Designing a minibinder against RraB

The target is RraB from Terriglobus, a protein known as an inhibitor of ribonuclease E. The sequence used here may be just one domain of it.

Target sequence: MPTPTNIQSEIIRHRESNNERLKQMVDDQVNMETTRPVFLRFSAHNYDDAVGLSRMLFAKGMRLIQPEPQQDGHHWTVEVATKHNLRELTQEDFTCDLVTLASGVHATYDCWDFLSNDVAEETQEHNKVPEAQ

Its binding site spans several strands and neighboring loops, mixing greasy patches with charges of both signs. Facing it is a helical minibinder of 75 residues.

Starting binder: PSFSERVVEDLERIARKYRHLSPEILFSILSSYLERVIRENGLSPKTRRNLGRERYYIFDSARLINEEEERRRNQ

Co-folded model of the target and the binder:
């Protein structure tokens, strides 16, 4: 298990990020009550931990974005999809659960994202997804 | 259309064809198609991630359409 300081600092990091994103979503009039697909991204130090994390997330009913963990430099990335409204996604309890779950397998809960229909360009280069040209 | 656009169109076509099946089978079919595309084309990490997200969106949309169709049929 990581130390309490590491978990606490990760929770604070997410809290600050979530607060900033909530302000942006309110300004952009994003519907925070609608249940929608959301994407959660994690990083692990090695392939075996990433596989273990993938299996834990799958067991919780989440679906893998890629069938295998993806190497990104010295880390291995795991991304999953699930459904939540944005209010649930940004709550402290939800954040704490994911940070703690990741810490249990020596991984990090990096960030979350969602796919906007016409709004919220939270993934700047990501908006390329709608470019069917 | 671009390569990614063609893959998305194929995923949408597959989802329309099989949305009457259980969600587990539908997702498996879409995932198998995308895995083949990735393997055969050597896609960049960013492209693989984006298509994976599109697959999930397409899967979820098809599932919701099927649920609505069944609800109307059962009323």
């Amino acid at each position: 298990m990581p130390t309490p300081t590491n978990i606490q600092s990760e929770i604070i990091r997410h809290r600050e990020s979530n607060n900033e994103r909530l302000k942006q979503m309110v300004d952009d009039q994003v519907n925070m009550e609608t249940t929608r697909p959301v994407f959660l991204r994690f990083s692990a130090h090695n392939y075996d931990d990433a596989v273990g994390l993938s299996r834990m997330l799958f067991a919780k009913g989440m679906r893998l974005i890629q069938p295998e963990p993806q190497q990104d430099g010295h880390h291995w990335t795991v991304e999953v999809a699930t459904k939540h409204n944005l209010r649930e996604l940004t709550q402290e309890d939800f954040t704490c659960d994911l940070v703690t779950l990741a810490s249990g397998v020596h991984a990090t809960y990096d960030c979350w994202d969602f796919l906007s229909n016409d709004v919220a360009e939270e993934t700047q280069e990501h908006n390329k997804v709608p470019e069917a040209q | 259309p671009s390569f990614s656009e063609r893959v998305v169109e194929d995923l949408e076509r597959i989802a329309r064809k099989y949305r009457h099946l259980s969600p587990e089978i539908l997702f498996s079919i879409l995932s198998s198609y995308l895995e083949r595309v990735i393997r055969e084309n050597g896609l960049s990490p960013k492209t693989r991630r984006n298509l994976g997200r599109e697959r999930y969106y397409i899967f979820d949309s098809a599932r919701l359409i099927n649920e609505e169709e069944e609800r109307r049929r059962n009323q």

The binder's second and third helices meet the target's strands around Phe39, Glu79 and Lys83, and its loop from Arg63 to Pro67. Each mutant adds one edit to the current lead, the best design so far. All structures and binding outcomes here come from computer prediction, and none has been measured.

What happens to predicted affinity when F27I is introduced into the binder? It falls sharply. Phe27, on the second helix, rests against the target's Arg63, and with isoleucine there the model finds no reliable binding arrangement. An aromatic ring offers arginine a flat, electron-rich face, which a branched aliphatic side chain probably cannot replace.

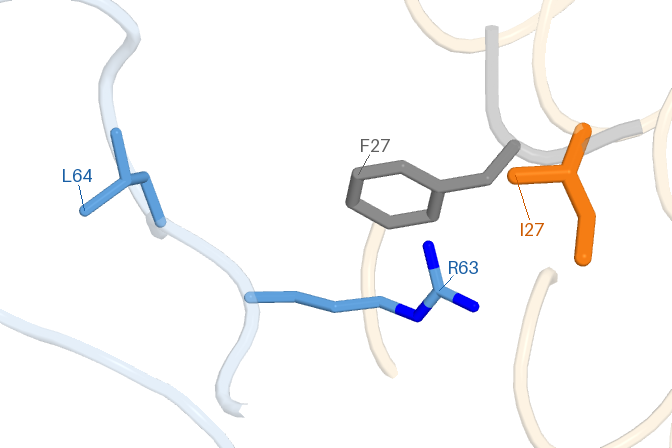
F27I overlaid on the earlier pose beside target Arg63 and Leu64, with the old side chain gray, the new one orange and target residues blue. Only one of the repeated predictions is pictured each time, with dashes for its possible hydrogen bonds; the text counts only contacts that most of the models share.

Does the I65L mutant show enhanced predicted affinity over the current lead? Yes, enhanced. Neither side chain at this position on the binder's third helix keeps up any contact with the target, so the interface offers no explanation. Leucine generally suits helices better than isoleucine, which may help. I65L is carried forward.

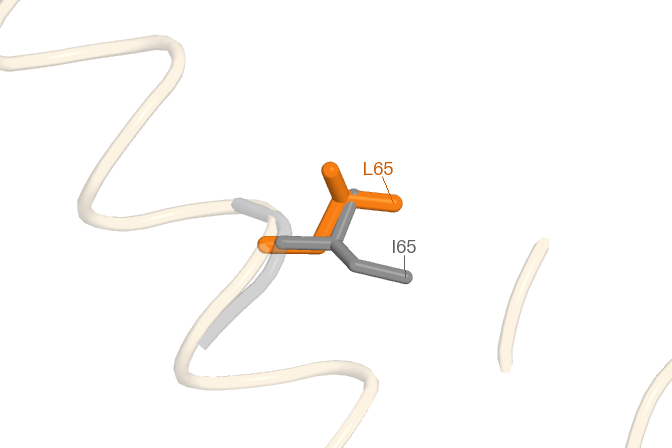
I65L on the binder, with no target residue close enough to draw.

Is the modelled binding of D60L stronger or weaker? Much weaker. Asp60, on the third helix, lies against the target's Pro37 and Lys83 and forms a salt bridge with the lysine. Leucine still touches both but cannot pair with the charge. The binder also shifts, bringing its Glu35 near the target's like-charged Glu68.

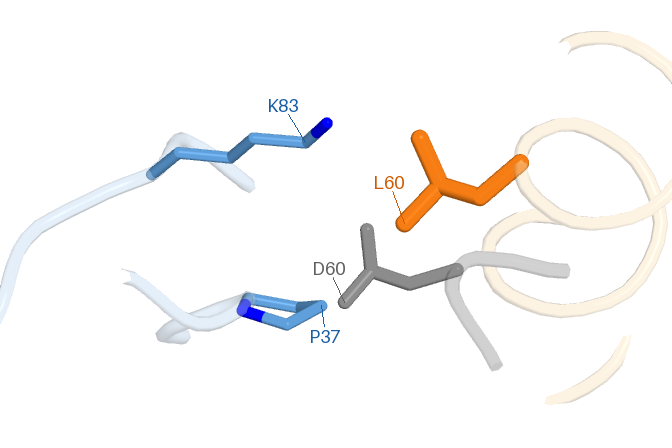
D60L with target Pro37 and Lys83.

Would D60I be expected to bind any differently from the current lead? Yes, far more weakly. Isoleucine also removes the salt bridge to the target's Lys83, and this time no convincing complex emerges. The two substitutions suggest that greasy bulk is a poor trade for the negative charge.

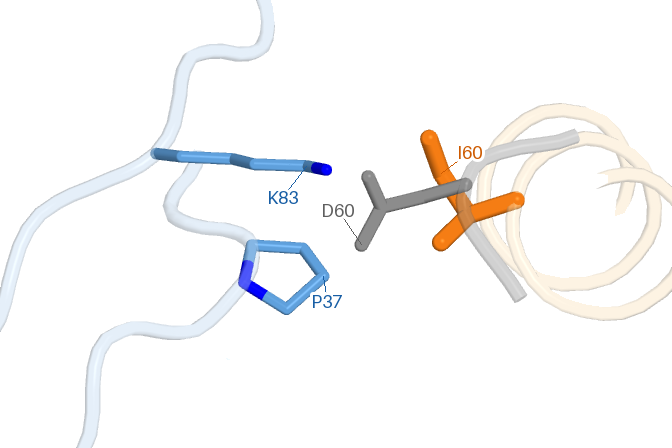
D60I with target Pro37 and Lys83.

Going by the prediction, is E54L something I'd regret ordering? Probably; binding gets much worse. Glu54, on the third helix, only grazes the target's Leu115, yet the leucine mutant has no dependable placement on the target. So faint a contact does not account for so large a loss.

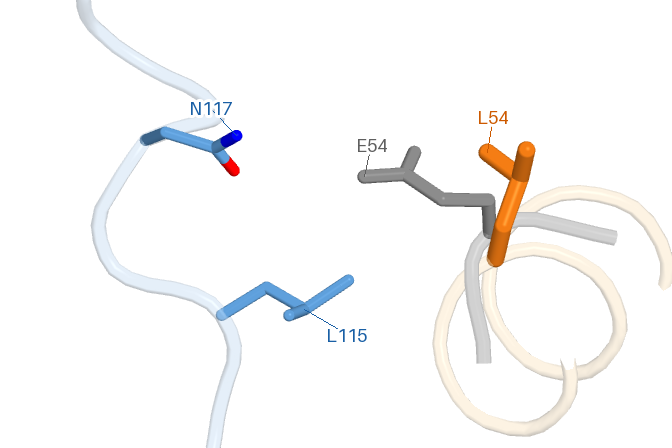
E54L overlaid on the earlier pose, near target Leu115 and Asn117.

Does F59E leave the binder's computed affinity intact? No, it drops steeply. Phe59 reaches from the third helix to lie against the target's Arg63. Glutamate might seem a natural partner for arginine, but the model can no longer dock the binder with confidence. The ring's broad surface appears to matter more here than an opposite charge.

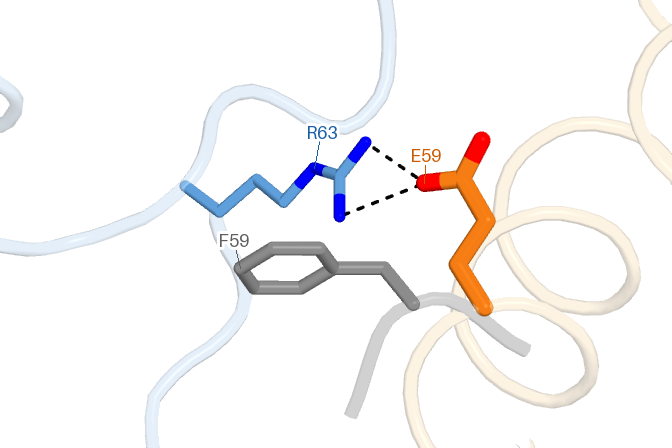
F59E with target Arg63.

How does predicted affinity respond to F27W? It rises. Tryptophan keeps phenylalanine's contact with the target's Arg63, and the binder's Tyr56 now also touches the target's Thr82. The larger ring plausibly gives the arginine more surface to lie on, consistent with the loss seen for isoleucine. F27W joins I65L in the current lead.

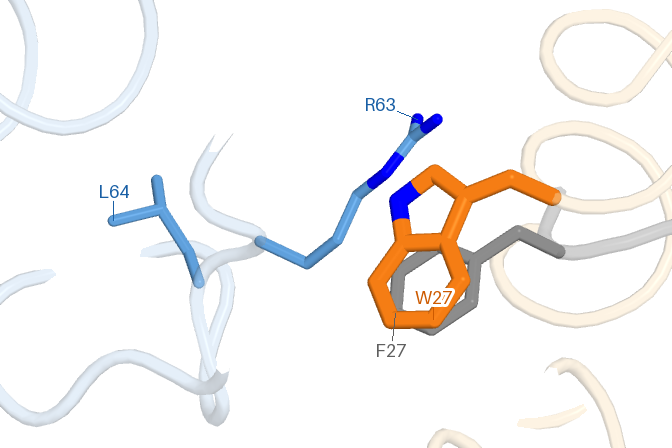
F27W with target Arg63 and Leu64.

Is R16Y predicted to enhance affinity over the current lead? No, the two are comparable. Position 16 sits on the binder's first helix, where neither arginine nor tyrosine has a lasting contact with the target. The edit is left behind.

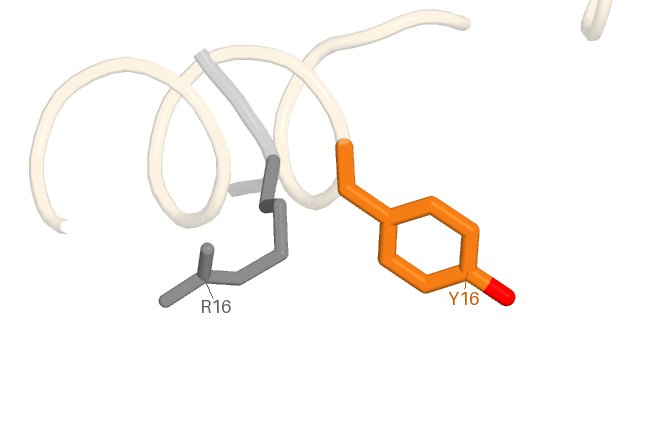
R16Y on the binder, with no target residue within drawing range.

Which word fits the predicted binding of W27L, stronger or weaker? Weaker, by a wide margin. Replacing the ring that lies on the target's Arg63 leaves no credible bound pose. Leucine fares like isoleucine, so position 27 seems to need an aromatic face, beyond simple hydrophobicity.

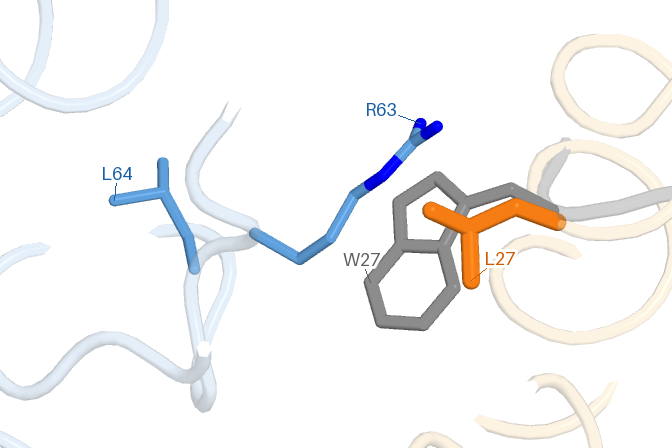
W27L overlaid on the earlier pose, beside target Arg63 and Leu64.

Would R53N change how the binder holds the target in the model? Yes, it binds far more weakly. Arg53, on the third helix, leans on the target's Phe39 and Ile65 while forming salt bridges with Glu79 and Asp113. Short, neutral asparagine offers neither that reach nor that charge, which likely explains why no trustworthy pose is found.

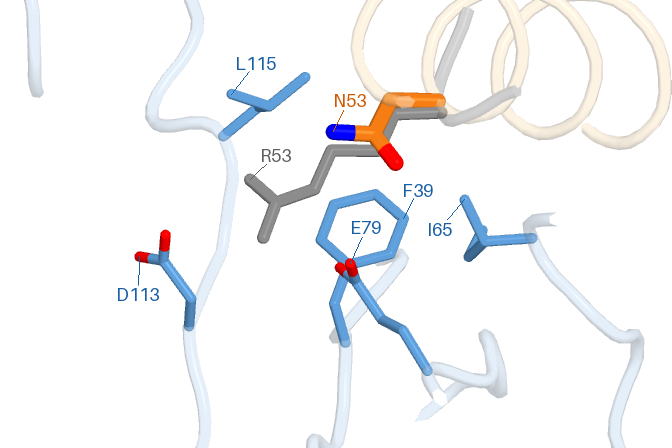
R53N overlaid on the earlier pose, among target Phe39, Ile65, Glu79, Asp113 and Leu115.

With Trp27 now in place, would the prediction make me regret ordering D60L? Probably; binding gets worse. The salt bridge to the target's Lys83 disappears, leucine only brushes that residue and Pro37, and the binder's Tyr56 loses touch with the target's Thr82. The penalty is smaller than before, but aspartate is still preferred.

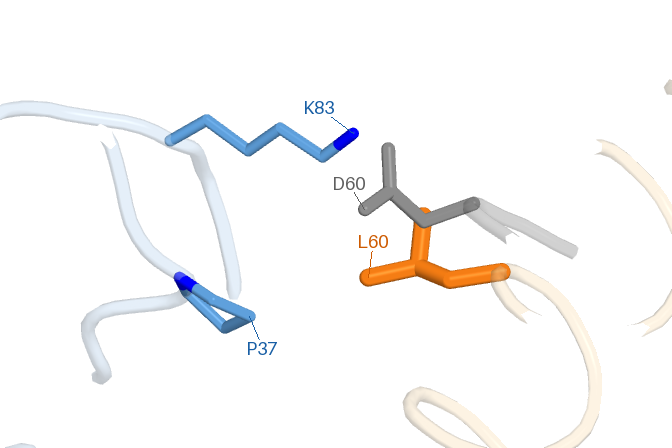
D60L in the Trp27 binder, with target Pro37 and Lys83.

Does predicted affinity survive E35K? Yes, it is about intact. On the second helix, lysine keeps glutamate's contact with the target's Pro67 and adds a salt bridge to Glu68. The binder's Arg48 gains a backbone hydrogen bond with target Gln66, but the Tyr56 contact with target Thr82 goes, and the binder's own Arg63 nears the target's positive Lys83. These changes may cancel, and Glu35 stays.

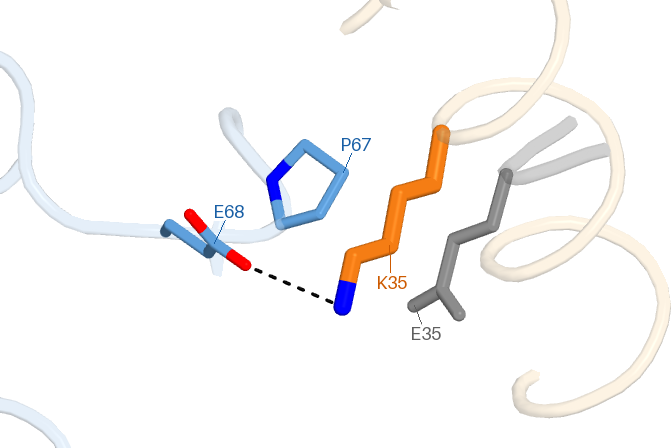
E35K with target Pro67 and Glu68.

What happens to computed affinity with R55W? It falls a long way. Arg55, on the third helix, hydrogen bonds to the backbone of the target's Leu64 and Ile65. Tryptophan lies against that isoleucine but makes neither bond, and the binder's Arg53, Tyr56 and Asp60 each give up some packing. The exposed backbone seems to want arginine's hydrogen bond donors more than a large ring.

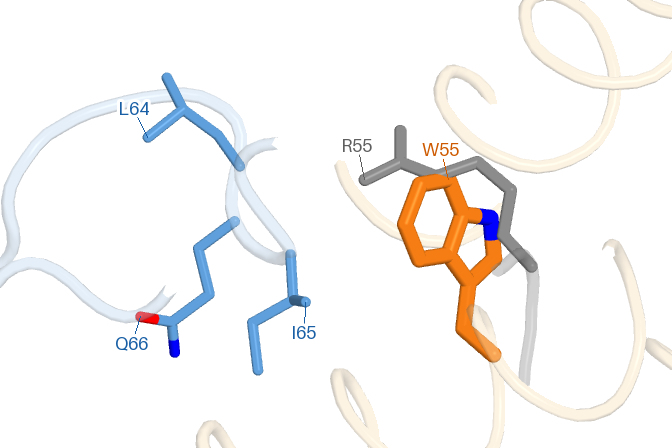
R55W with target Leu64, Ile65 and Gln66.

Does the Y56L mutant show better predicted affinity than the current lead? No, it is greatly diminished. Tyr56 sits on the third helix at the heart of the interface, touching the target's Pro37, Arg63, Ala81, Thr82 and Lys83. With leucine the binder finds no assured position, presumably because the smaller side chain cannot span that surface.

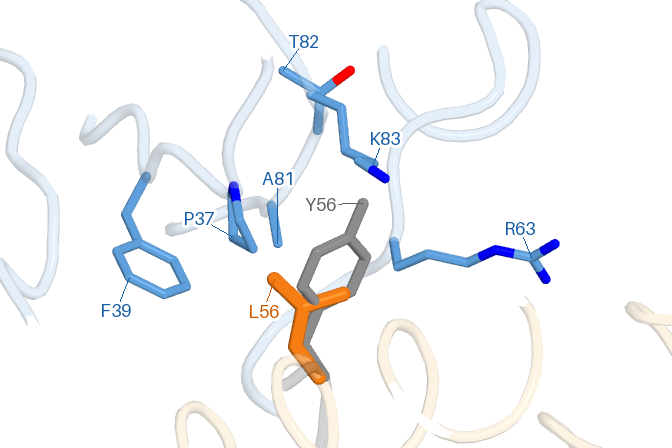
Y56L overlaid on the earlier pose, among target Pro37, Phe39, Arg63, Ala81, Thr82 and Lys83.

Is P23Q stronger or weaker in the model? Neither; it is about equal. Pro23, at the start of the second helix, hardly reaches the target's Arg63, whereas glutamine hydrogen bonds to it. A bond at the edge of an interface may gain little over bonding to water. The current lead keeps its proline.

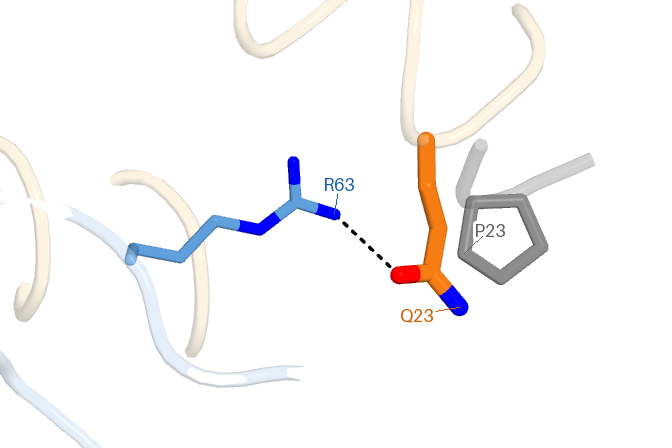
P23Q with target Arg63.

Would Y57V be predicted to bind any differently from the current lead? Yes, more strongly. Tyr57, on the third helix, touches the target's Pro37 and Leu115 and hydrogen bonds to the leucine's backbone. Valine keeps only the Pro37 contact, while the binder's Glu24 gains a salt bridge to the target's Arg63. Shedding bulk may let the binder settle more comfortably. Y57V is carried forward with I65L and F27W.

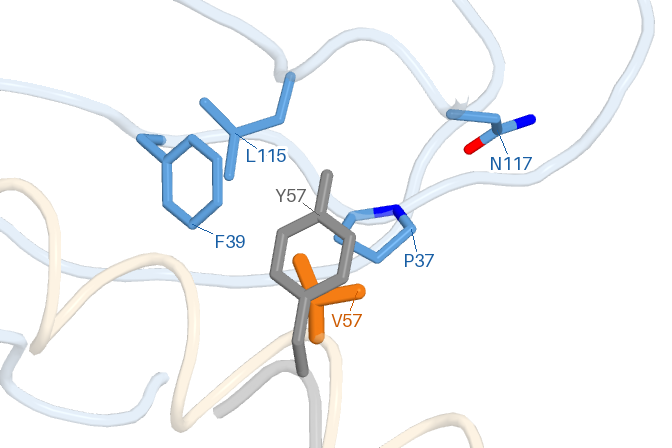
Y57V with target Pro37, Phe39, Leu115 and Asn117.

On the model's evidence, is E24D an order I'd regret? Not really; binding is essentially unchanged. Aspartate is shorter than glutamate but preserves the salt bridge from the second helix to the target's Arg63. Either acid appears to serve, and Glu24 remains.

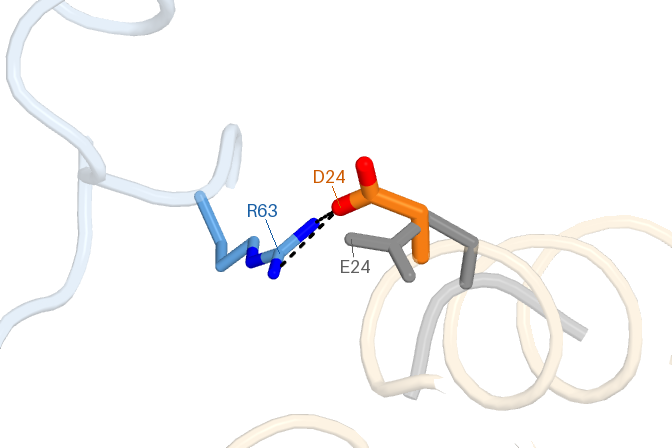
E24D with target Arg63.

Does Y56R leave the expected affinity intact? No, it drops heavily. In the current lead, Tyr56 covers the target's Phe39 as well as its earlier partners, and the arginine mutant yields no believable complex. Like leucine, arginine lacks the aromatic ring that seems to fit here, and it would also bring positive charge near the target's Arg63 and Lys83.

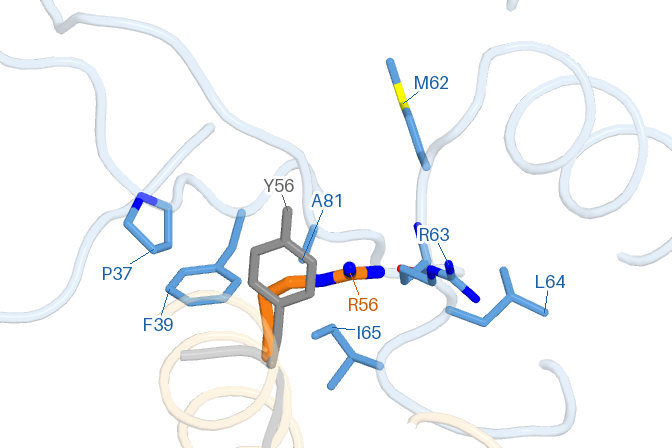
Y56R overlaid on the earlier pose, among target Pro37, Phe39, Met62, Arg63, Leu64, Ile65 and Ala81.

What does R53L do to predicted affinity? It falls sharply. Leucine touches the target's Ile65 and Leu115 but gives up arginine's contact with Phe39 and its salt bridges to Glu79 and Asp113. The binder's Arg49 pairs with target Glu79 instead, while Glu24 loses its bridge to target Arg63. Together with the asparagine result, this suggests position 53 needs both length and positive charge.

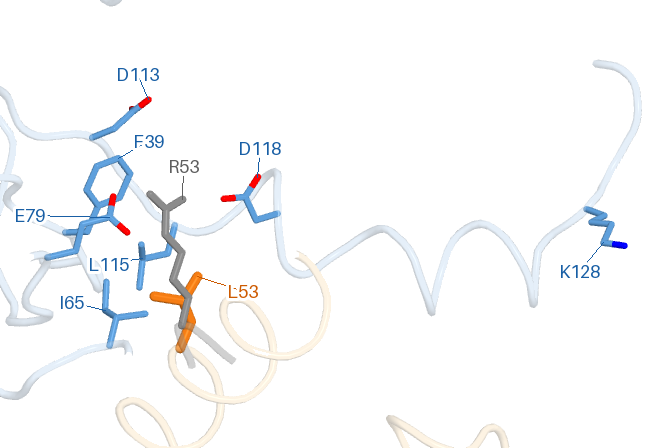
R53L with target Phe39, Ile65, Glu79, Asp113, Leu115, Asp118 and Lys128.

The best design overall combines F27W, Y57V and I65L. It is predicted to bind far better than the starting binder, and its interface is modelled with confidence.

Final binder: PSFSERVVEDLERIARKYRHLSPEILWSILSSYLERVIRENGLSPKTRRNLGRERYVIFDSARLLNEEEERRRNQ

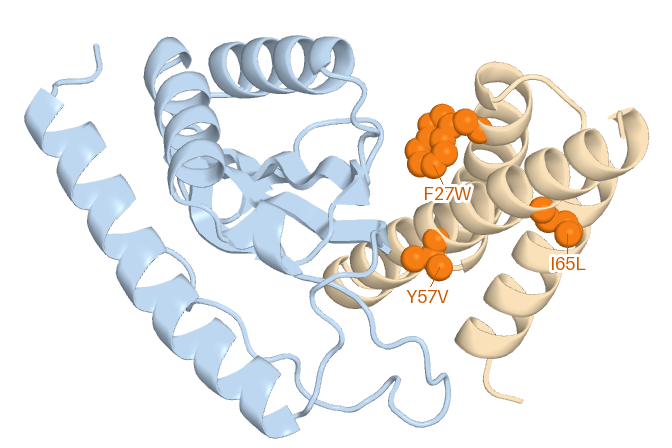
The final complex, with the target pale blue, the binder pale orange and side chains that differ from the start as orange spheres.

So what does this target want? The predictions favor aromatic rings around its Arg63: tryptophan over phenylalanine at binder position 27, phenylalanine at 59, and tyrosine at 56, where the ring also covers the neighboring strands. They favor arginine at 53 for the target's Glu79 and Asp113, arginine at 55 for the backbone of its Leu64 and Ile65, and aspartate at 60 for its Lys83.

Around that core, the model prefers compact valine to tyrosine at binder position 57, accepts either acid at 24, and is indifferent to the edits tried at 16, 23 and 35. It also favors leucine at 65 and keeping glutamate at 54, for reasons the contacts do not reveal. The predictions warn against replacing the rings at 27, 56 and 59 with nonaromatic side chains, and against trading the charges at 53, 55 and 60 for neutral or greasy ones.